# Designing a nanobody against Bacillus anthracis pXO2-32

The target is the uncharacterized protein pXO2-32/BXB0031/GBAA_pXO2_0031 from Bacillus anthracis.

Target sequence: CGGSSVPYKKDDTYKDSKDNFITITAENEWRVKGSQNSEANYKVESTEYKGDSHSVVAISVKEKINGSDPLLVVNDYHYYILSPRENGFSLTPIGTSHPNSAQWKEFQEGFKGANDKEEFLKKEVANVNKQNIFKKTN

Starting nanobody, numbered sequentially along the chain: EVQLVESGGGLVQPGGSLTLSCAASGFTLSGYPMAWYRQAPGKKRELVAGISVDGSAQYMDSVKGRFTISRDNAKNSVYLQMNSLRAEDTAVYYCATRDPSKGLGPIGFEPLWGQGTLVTVSS

In silico complex, binder last:
């Protein structure tokens, strides 16, 4: 219960199948270059919702680098299950990007009621077939 | 399921006005940034105007002062008021947001596009 819940090494780089590129720039910060030339620095913050290897992180845009994309919103937070993968990790969104707290509230209640936190998180990942899978590139 | 539907395009003379509407269905627009893009024949799609969740707007230089983007969360809609129209404004206009069915938030989001509405400015 100490230390960072984001286990990725500074300067490591990752890519998903949609050419989103992540560079780890600090313990809780990523630079992400997405499709359509959007680029931003992001905060990646741990939460209390953790299992043995899976955890929920809050991810938000800290600042835009190529700053014209109106669909990136600074300080807009979203919750993801961060899951280990062979040579990388995946991000599984919790709910839609709509600020509808019902899905987040249901997740929180389910997690808190679960006897096995890790198995609860694994089931949540398995129920969502729209994950970003990132593989290390360096 | 989720979709955006544009309307309000048509033929108008130079100097005229049109109001474009973008209605969302299958999700609630509040909490989403929205944008209008346009694409003229043989040209790249370009950003025209954007509106944040809090209502702050941005515009491309060539439309600033002539176009106004607005949102009405109660009607689940976004609008583009186009005044002082010019021939160069002729294009198919698209509204866009982050695709809520893809659910990826600020990392790896994919845009949701409407089908477009044609605006023709011609004498």
């Amino acid at each position: 219960c100490g230390g960072s819940s984001v286990p990725y090494k500074k300067d490591d780089t990752y890519k998903d199948s949609k050419d989103n590129f992540i560079t780890i720039t600090a313990e809780n910060e990523w630079r992400v270059k997405g499709s359509q030339n959007s680029e931003a620095n992001y905060k990646v913050e741990s939460t209390e919702y953790k299992g043995d290897s899976h955890s929920v992180v809050a991810i938000s845009v800290k600042e835009k680098i190529n700053g014209s994309d109106p669909l990136l919103v600074v300080n807009d937070y979203h919750y993801y299950i961060l899951s280990p993968r062979e040579n990388g990790f995946s991000l599984t969104p919790i709910g839609t990007s709509h600020p509808n707290s019902a899905q987040w509230k249901e997740f929180q209640e389910g997690f808190k009621g679960a006897n096995d936190k890790e198995e609860f998180l694994k089931k949540e990942v398995a129920n969502v077939n729209k994950q970003n899978i990132f593989k290390k590139t360096n | 399921e989720v979709q955006l539907v544009e309307s309000g395009g048509g033929l108008v003379q130079p100097g005229g006005s049109l109001t474009l509407s973008c209605a969302a269905s299958g999700f609630t627009l509040s909490g989403y940034p929205m944008a209008w893009y346009r694409q003229a024949p043989g040209k790249k799609r370009e950003l025209v105007a954007g509106i944040s969740v809090d209502g702050s707007a941005q515009y491309m230089d060539s439309v600033k002062g002539r176009f106004t983007i607005s949102r009405d969360n109660a009607k689940n809609s976004v609008y583009l008021q186009m005044n002082s129209l010019r021939a160069e404004d002729t294009a198919v206009y698209y509204c866009a947001t982050r695709d809520p069915s893809k659910g990826l938030g600020p990392i790896g989001f994919e845009p949701l596009w409407g089908q477009g509405t044609l605006v023709t400015v011609s004498s």

All structures and binding changes here are computational predictions, unconfirmed by measurement.

## Design 1

What is the call on Pro33Val and Met34Ile in CDR1, with Gly105Asn and Pro106Val in CDR3: keep, cut or indifferent?

Cut; predicted binding worsens, so the starting nanobody remains the template, meaning the best design so far. In the template, Pro33 rests on target Leu71 and Val73, while the Gly105 and Pro106 backbones hydrogen-bond to target Tyr80 and Tyr42, respectively. The variant has no reliable pose. Glycine and proline may shape a turn that presents those backbone groups.

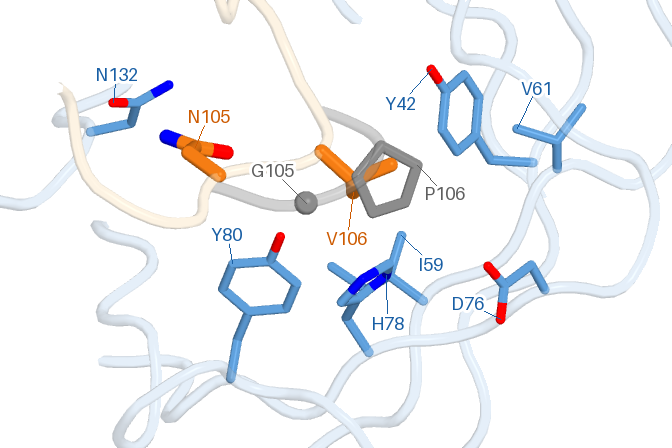
Pro106Val and Gly105Asn near target Tyr42, His78 and Tyr80, with old side chains gray, new ones orange and target residues blue. Only one of the repeated predictions is pictured each time, with dashes for its possible hydrogen bonds; the discussion ignores those that don't recur across predictions.

## Design 2

Would Pro33Leu in CDR1, with Gly108Gln and Phe109Ile in CDR3, leave this nanobody worse at binding the target, or better?

Worse, by prediction. The template's Phe109 lies against target Leu71 and Leu72, while its Gly108 only grazes the surface. Losing the ring or crowding the glycine's position could hurt, but the variant cannot be placed confidently enough to tell.

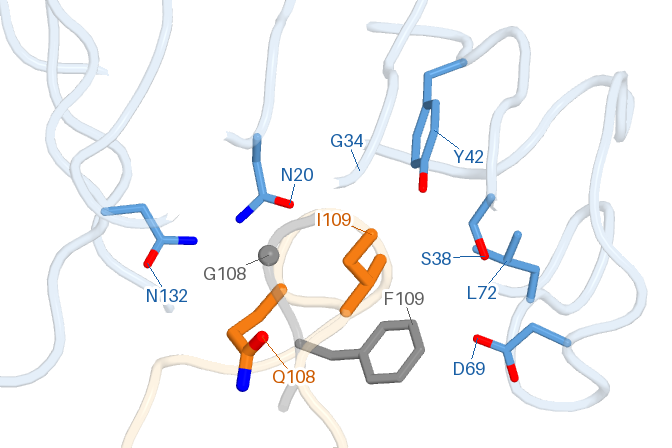
Phe109Ile and Gly108Gln near target Asn20, Leu72 and Asn132.

## Design 3

How would Pro33Met in CDR1 and Ala96Val in CDR3 change the interaction?

Its predicted strength hardly changes, and the template stays. Met33 keeps proline's contact with target Leu71 and reaches Val74 and Asp76, while Val96 meets target Pro70. The pose shifts, adding hydrogen bonds elsewhere but breaking binder Arg98's salt bridge to target Asp76, so gains and losses may cancel.

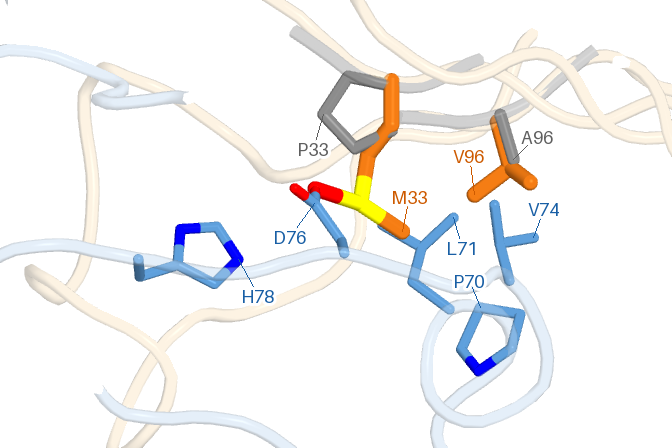
Pro33Met and Ala96Val near target Pro70, Leu71 and Asp76, with the old binder overlaid on the new pose.

## Design 4

Does a variant with Leu104Tyr and Gly108Asp, both in CDR3, outperform the template?

No, predicted binding is on par. Leu104 contacts target Pro93 and makes a backbone hydrogen bond to target Tyr80. Tyr104 instead bonds to target Leu71, His78 and Ser97, leaving Tyr80 to the new Asp108. Binder Glu110 loses its salt bridge to target Lys18, perhaps offsetting the new bonds.

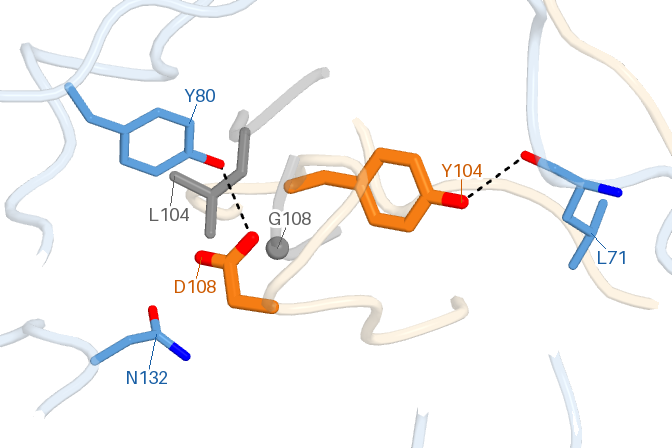
Leu104Tyr and Gly108Asp near target Leu71, Tyr80 and Asn132, with the old binder overlaid.

## Design 5

Is a variant with Thr28Lys in CDR1 and Glu110Trp in CDR3 worse at binding than the template?

Yes, it is predicted to be worse, and no dependable pose emerges. Thr28 has no lasting target contact, whereas Glu110 pairs with target Lys18. Tryptophan cannot supply that negative charge, making it the likelier cause.

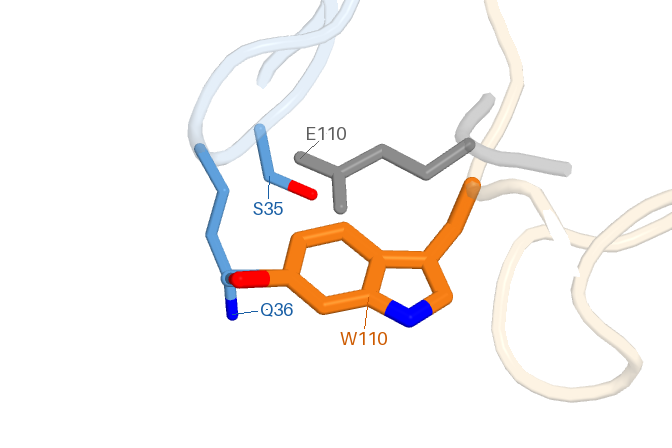
Glu110Trp near target Ser35 and Gln36, with the old binder overlaid.

## Design 6

Are Thr28Asp in CDR1 and Leu104Tyr and Gly108Asp in CDR3 worth keeping?

The call is indifferent; predicted binding is flat, so none carries forward. Asp28 finds no steady partner. Tyr104 preserves the backbone bond to target Tyr80, and Asp108 forms a salt bridge with target Lys18. Binder Pro106 and Ile107 lose some packing, which may balance the gain.

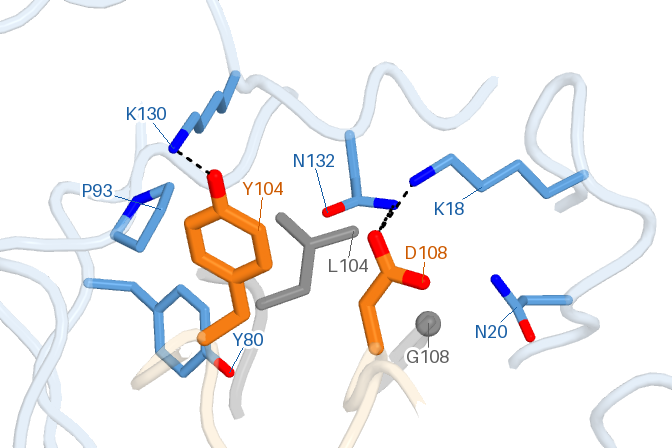
Leu104Tyr and Gly108Asp among target Lys18, Tyr80, Lys130 and Asn132.

## Design 7

Hypothetically, would Gly31Tyr in CDR1 and Leu104Tyr in CDR3 give a weaker binder or a stronger one?

Neither, in the prediction. Tyr31 reaches target His98, where glycine had no steady contact, and Tyr104 moves to target Asp76 and His78. The added aromatic packing may only repay the loss of binder Arg98's salt bridge and Pro106's backbone hydrogen bond.

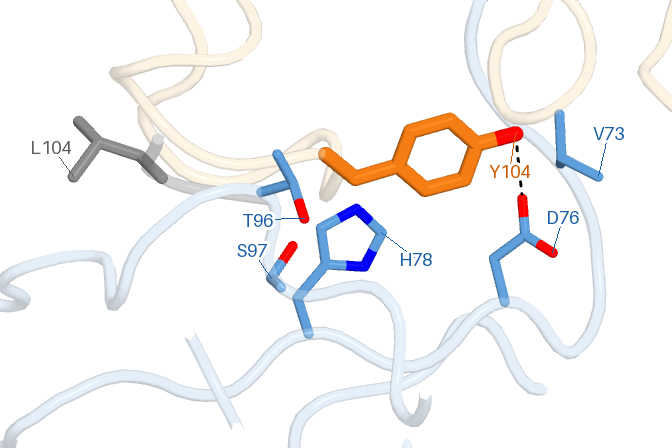
Leu104Tyr near target Asp76, His78 and Ser97, with the old binder overlaid.

## Design 8

How would Ala35Trp in CDR1, Gly50Phe in CDR2 and Gly103Ile in CDR3 affect the interaction?

They are expected to weaken it. In the template, Ala35 sits against target Pro70, Gly50 skims that same proline, and Gly103 brushes target Pro93. Two large rings may not fit around Pro70, though there is no trustworthy pose to confirm crowding.

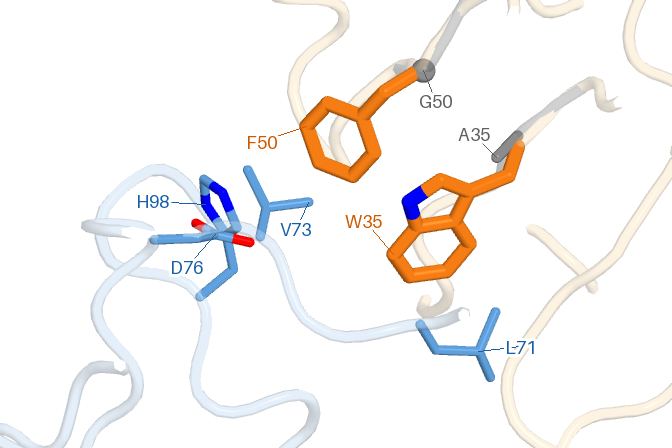
Ala35Trp and Gly50Phe near target Leu71, Val73 and His98, with the old binder overlaid.

## Design 9

Is it fair to say that the CDR3 variant Lys102Glu with Gly103Tyr outperforms the template?

Yes, it is predicted to bind better and becomes the template. Glu102 replaces a positive charge near target Lys130 with a salt bridge. Where glycine offered almost nothing, Tyr103 lies against target Asp76, His78, Ser97, His98 and Pro99, and hydrogen-bonds to Asp76 and the backbones of Tyr77 and Thr96. Tyrosine's broad ring and hydroxyl seem suited to this polar patch, although neither mutation is tested alone.

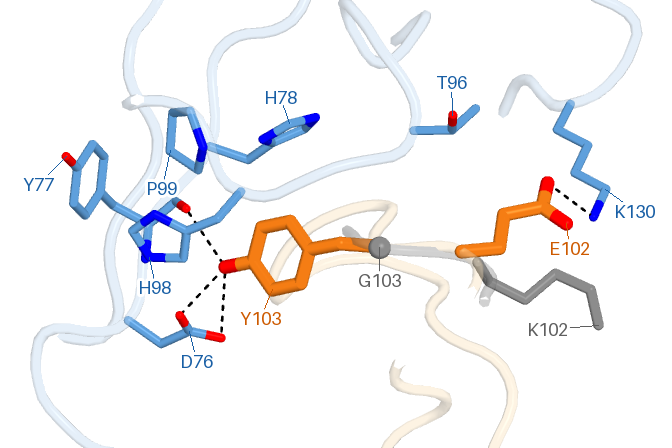
Gly103Tyr and Lys102Glu near target Asp76, His78 and Lys130, with the old binder overlaid.

## Design 10

Does a variant with Pro100Tyr, Leu104Tyr and Pro111Tyr, all in CDR3, bind worse than the template?

No, its computed binding is better, and all three carry forward. Tyr111 keeps proline's contact with target Leu71, adds Gln36 and hydrogen-bonds to Asp69. Tyr104 retains leucine's contacts, and position 100 still has no steady partner. Target Lys130 switches its salt bridge from binder Glu102 to Glu110. Tyr111 changes the contacts most visibly, but the gain belongs to the set.

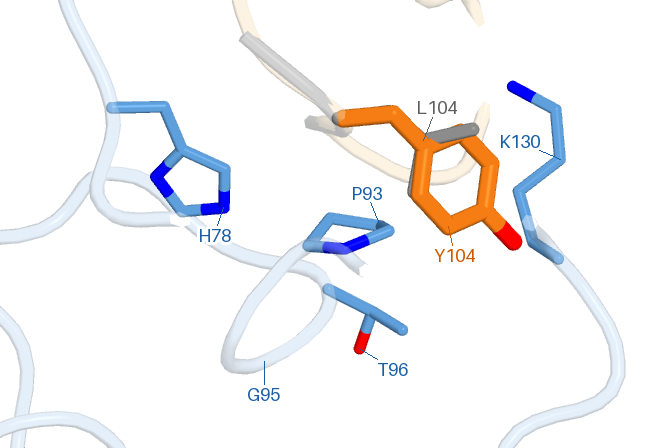
Leu104Tyr beside target Pro93, Thr96 and Lys130.

## Design 11

What is the call on Gly31Tyr in CDR1, Gln58Thr in CDR2 and Gly108Asp in CDR3?

Indifferent; modelled binding is flat, and the template stays. Tyr31 makes no lasting contact, and the shorter Thr58 loses glutamine's hydrogen bond to the backbone of target Ser68. Asp108 trades glycine's backbone bond with target Lys130 for a bond to Asn132, but approaches the target's similarly charged Asp16.

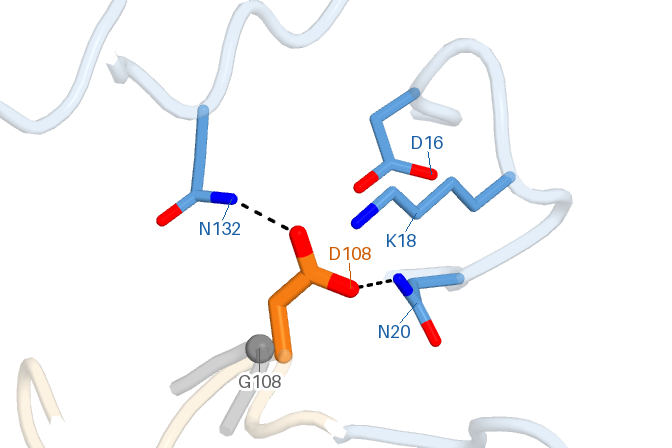
Gly108Asp near target Asp16, Lys18 and Asn132.

## Design 12

Would Leu29Ile and Gly31Tyr in CDR1, with Gly108Asp in CDR3, loosen or tighten the nanobody's hold on the target?

They would loosen it greatly, according to the prediction. Neither CDR1 position engages the target before or after. Asp108 pairs with target Lys18 but sits near Asp16, and binder Tyr103 loses its bonds to target Tyr77 and Thr96. Design 11 tolerates the same drawbacks, so the contacts do not explain this large drop.

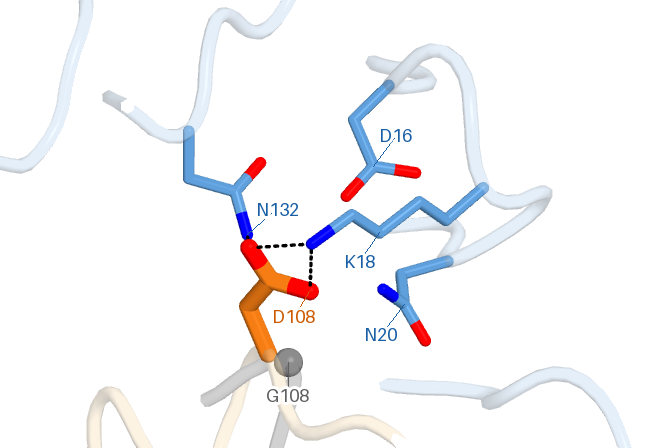
Gly108Asp among target Asp16, Lys18, Asn20 and Asn132.

## Design 13

How would Leu29Ile in CDR1, Gln58Thr in CDR2, and Ser101Asp and Gly108Asp in CDR3 change the interaction?

They are predicted to strengthen it, and this becomes the template. Here Asp108 replaces glycine's backbone bond to target Lys130 with a salt bridge, and binder Phe109 settles onto target Asn20, Val32 and Gly34. Binder Arg98 loses its salt bridge, while Ile29, Thr58 and Asp101 make little or no contact. Given its mixed earlier results, Asp108's value probably depends on the accompanying mutations.

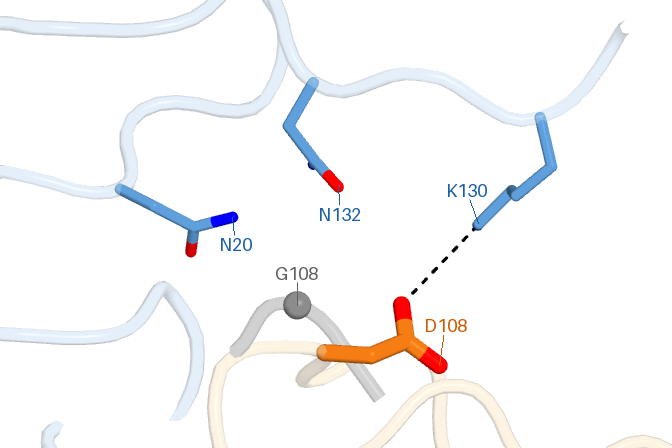
Gly108Asp near target Asn20, Lys130 and Asn132.

## Design 14

Does the CDR3 variant Tyr104Trp with Glu110Arg outperform the template?

No, it underperforms by a wide predicted margin. Trp104 keeps most of tyrosine's contacts. Arg110, however, replaces the salt bridge to target Lys18 with a positive charge near both Lys18 and Lys130, and binder Asp108 switches from Lys130 to Lys18. Repulsion is a plausible cause.

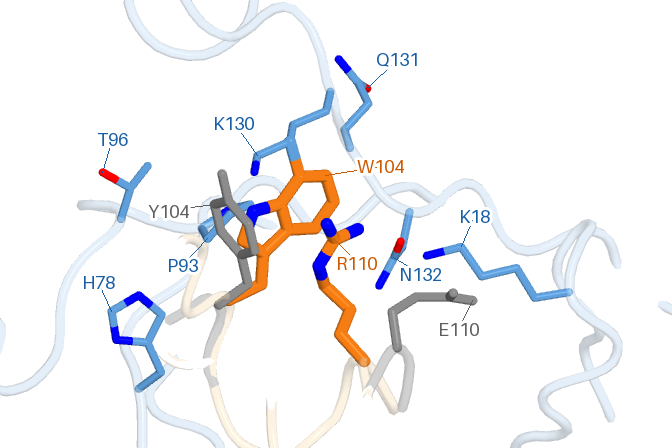
Tyr104Trp and Glu110Arg near target Lys18, Pro93 and Lys130.

## Design 15

Is a variant with Tyr104Leu, Phe109Tyr, Glu110Lys and Tyr111Pro, all in CDR3, worse than the template?

Yes, predicted binding is much worse. Leu104 keeps the backbone bond to target Tyr80, but Lys110 loses hold of target Lys18. Tyr109 leaves the patch around target Val32 for Gln36, Asp69 and Leu71, while Pro111 retains only target Gln36. Several losses probably add up.

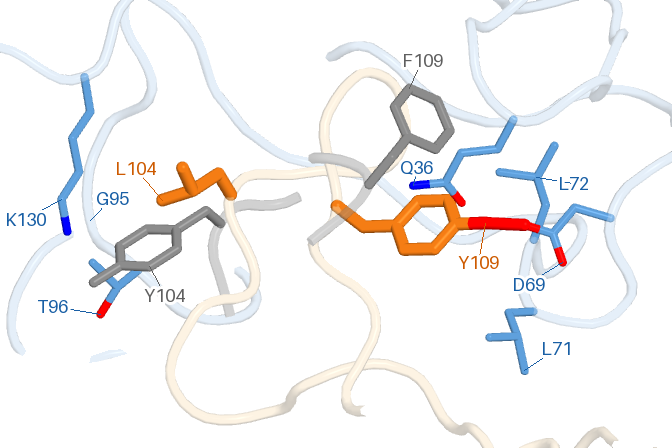
Phe109Tyr and Tyr104Leu near target Gln36, Asp69 and Lys130, with the old binder overlaid.

## Design 16

Should Ala35Phe in CDR1, with Tyr104Trp, Phe109His and Glu110Gln in CDR3, be kept or cut?

Cut; computed binding falls sharply. The mutations enlarge an alanine that already touches target Leu71, make the ring facing target Val32 more polar, and neutralize the partner of target Lys18. Any could matter, and without a credible pose the cause stays open.

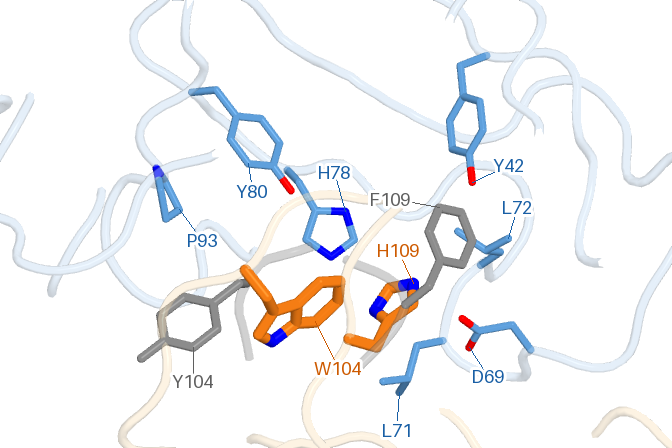
Phe109His and Tyr104Trp near target Leu71, Tyr80 and Pro93.

## Design 17

Would Arg98Met, Tyr104Asp and Glu110Gln in CDR3 help or harm binding?

They are predicted to harm it greatly. Met98 touches target Leu71 but lacks arginine's hydrogen bond to its backbone. Asp104 gains a salt bridge to target Lys130, yet neutral Gln110 scarcely reaches target Lys18, and binder Tyr103 loses its bonds to target Asp76 and Thr96. New charge pairs apparently cannot cover these losses.

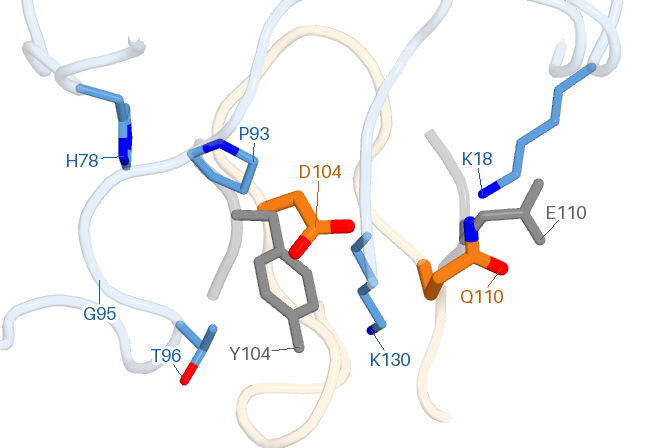
Tyr104Asp and Glu110Gln near target Lys18, Pro93 and Lys130.

## Design 18

How would Arg98Tyr and Tyr104Val in CDR3 alter the interaction?

They are expected to weaken it severely, and the binder's placement becomes uncertain. In the template, Arg98 bonds to the backbone of target Leu71, and Tyr104 spans target Pro93, Thr96 and Lys130. A rigid ring may not mimic arginine's flexible reach, and branched valine may be too short.

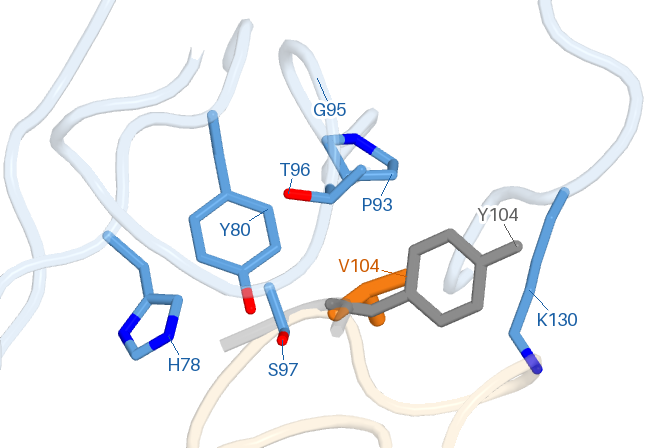
Tyr104Val near target Tyr80, Pro93, Thr96 and Lys130.

## Design 19

Is it accurate to say that the CDR3 variant Tyr104Ser with Glu110Lys outperforms the template?

No, its predicted binding is far weaker. Ser104 gives up tyrosine's packing and the bond to target Tyr80, turning to target Ser97. Lys110 puts a like charge beside target Lys18, and binder Tyr103 loses its bonds to target Asp76 and Thr96. Lost packing and repulsion may both contribute.

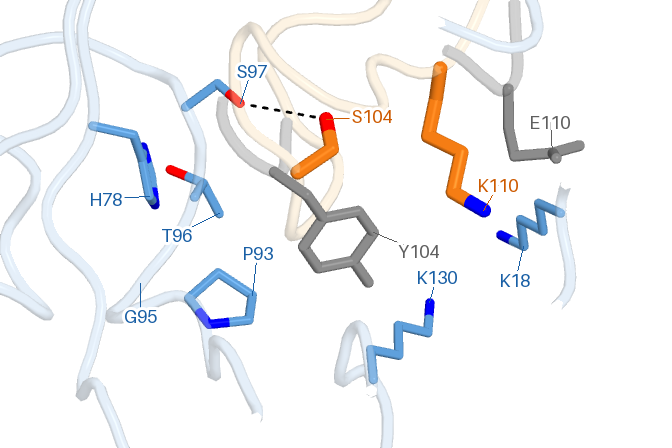
Tyr104Ser and Glu110Lys near target Lys18, Ser97 and Lys130.

## What does this target want from a binder?

Design 13 is the best overall, with a confidently modelled interface and far better predicted binding than the start. It carries Leu29Ile, Gln58Thr, Pro100Tyr, Ser101Asp, Lys102Glu, Gly103Tyr, Leu104Tyr, Gly108Asp and Pro111Tyr.

Final sequence: EVQLVESGGGLVQPGGSLTLSCAASGFTISGYPMAWYRQAPGKKRELVAGISVDGSATYMDSVKGRFTISRDNAKNSVYLQMNSLRAEDTAVYYCATRDYDEYYGPIDFEYLWGQGTLVTVSS

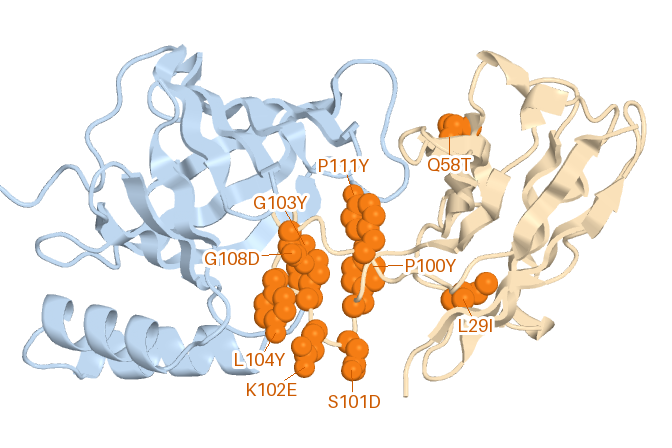
The final complex, with the target pale blue, the binder pale orange and side chains that differ from the start as orange spheres.

The predictions favor an aromatic, acidic CDR3, although grouped mutations make each position's role an inference. Tyrosine suits binder positions 103 and 111, where it packs while hydrogen-bonding to target Asp76 and Asp69, respectively. Tyrosine or leucine fits at 104, against target Pro93. Binder Pro106, Ile107 and Phe109 supply nonpolar packing around target Tyr42 and Val32, while binder Pro33, Ala35 and Arg98 hold target Leu71.

Negative charge is favored opposite target Lys18 and Lys130. Every design that replaces binder Glu110 fares worse, whereas Asp108 depends on context. The predictions disfavor a positive or neutral residue at binder position 110, a large ring at 35, a short side chain at 104, and combinations that replace Phe109 or the Gly105 and Pro106 pair.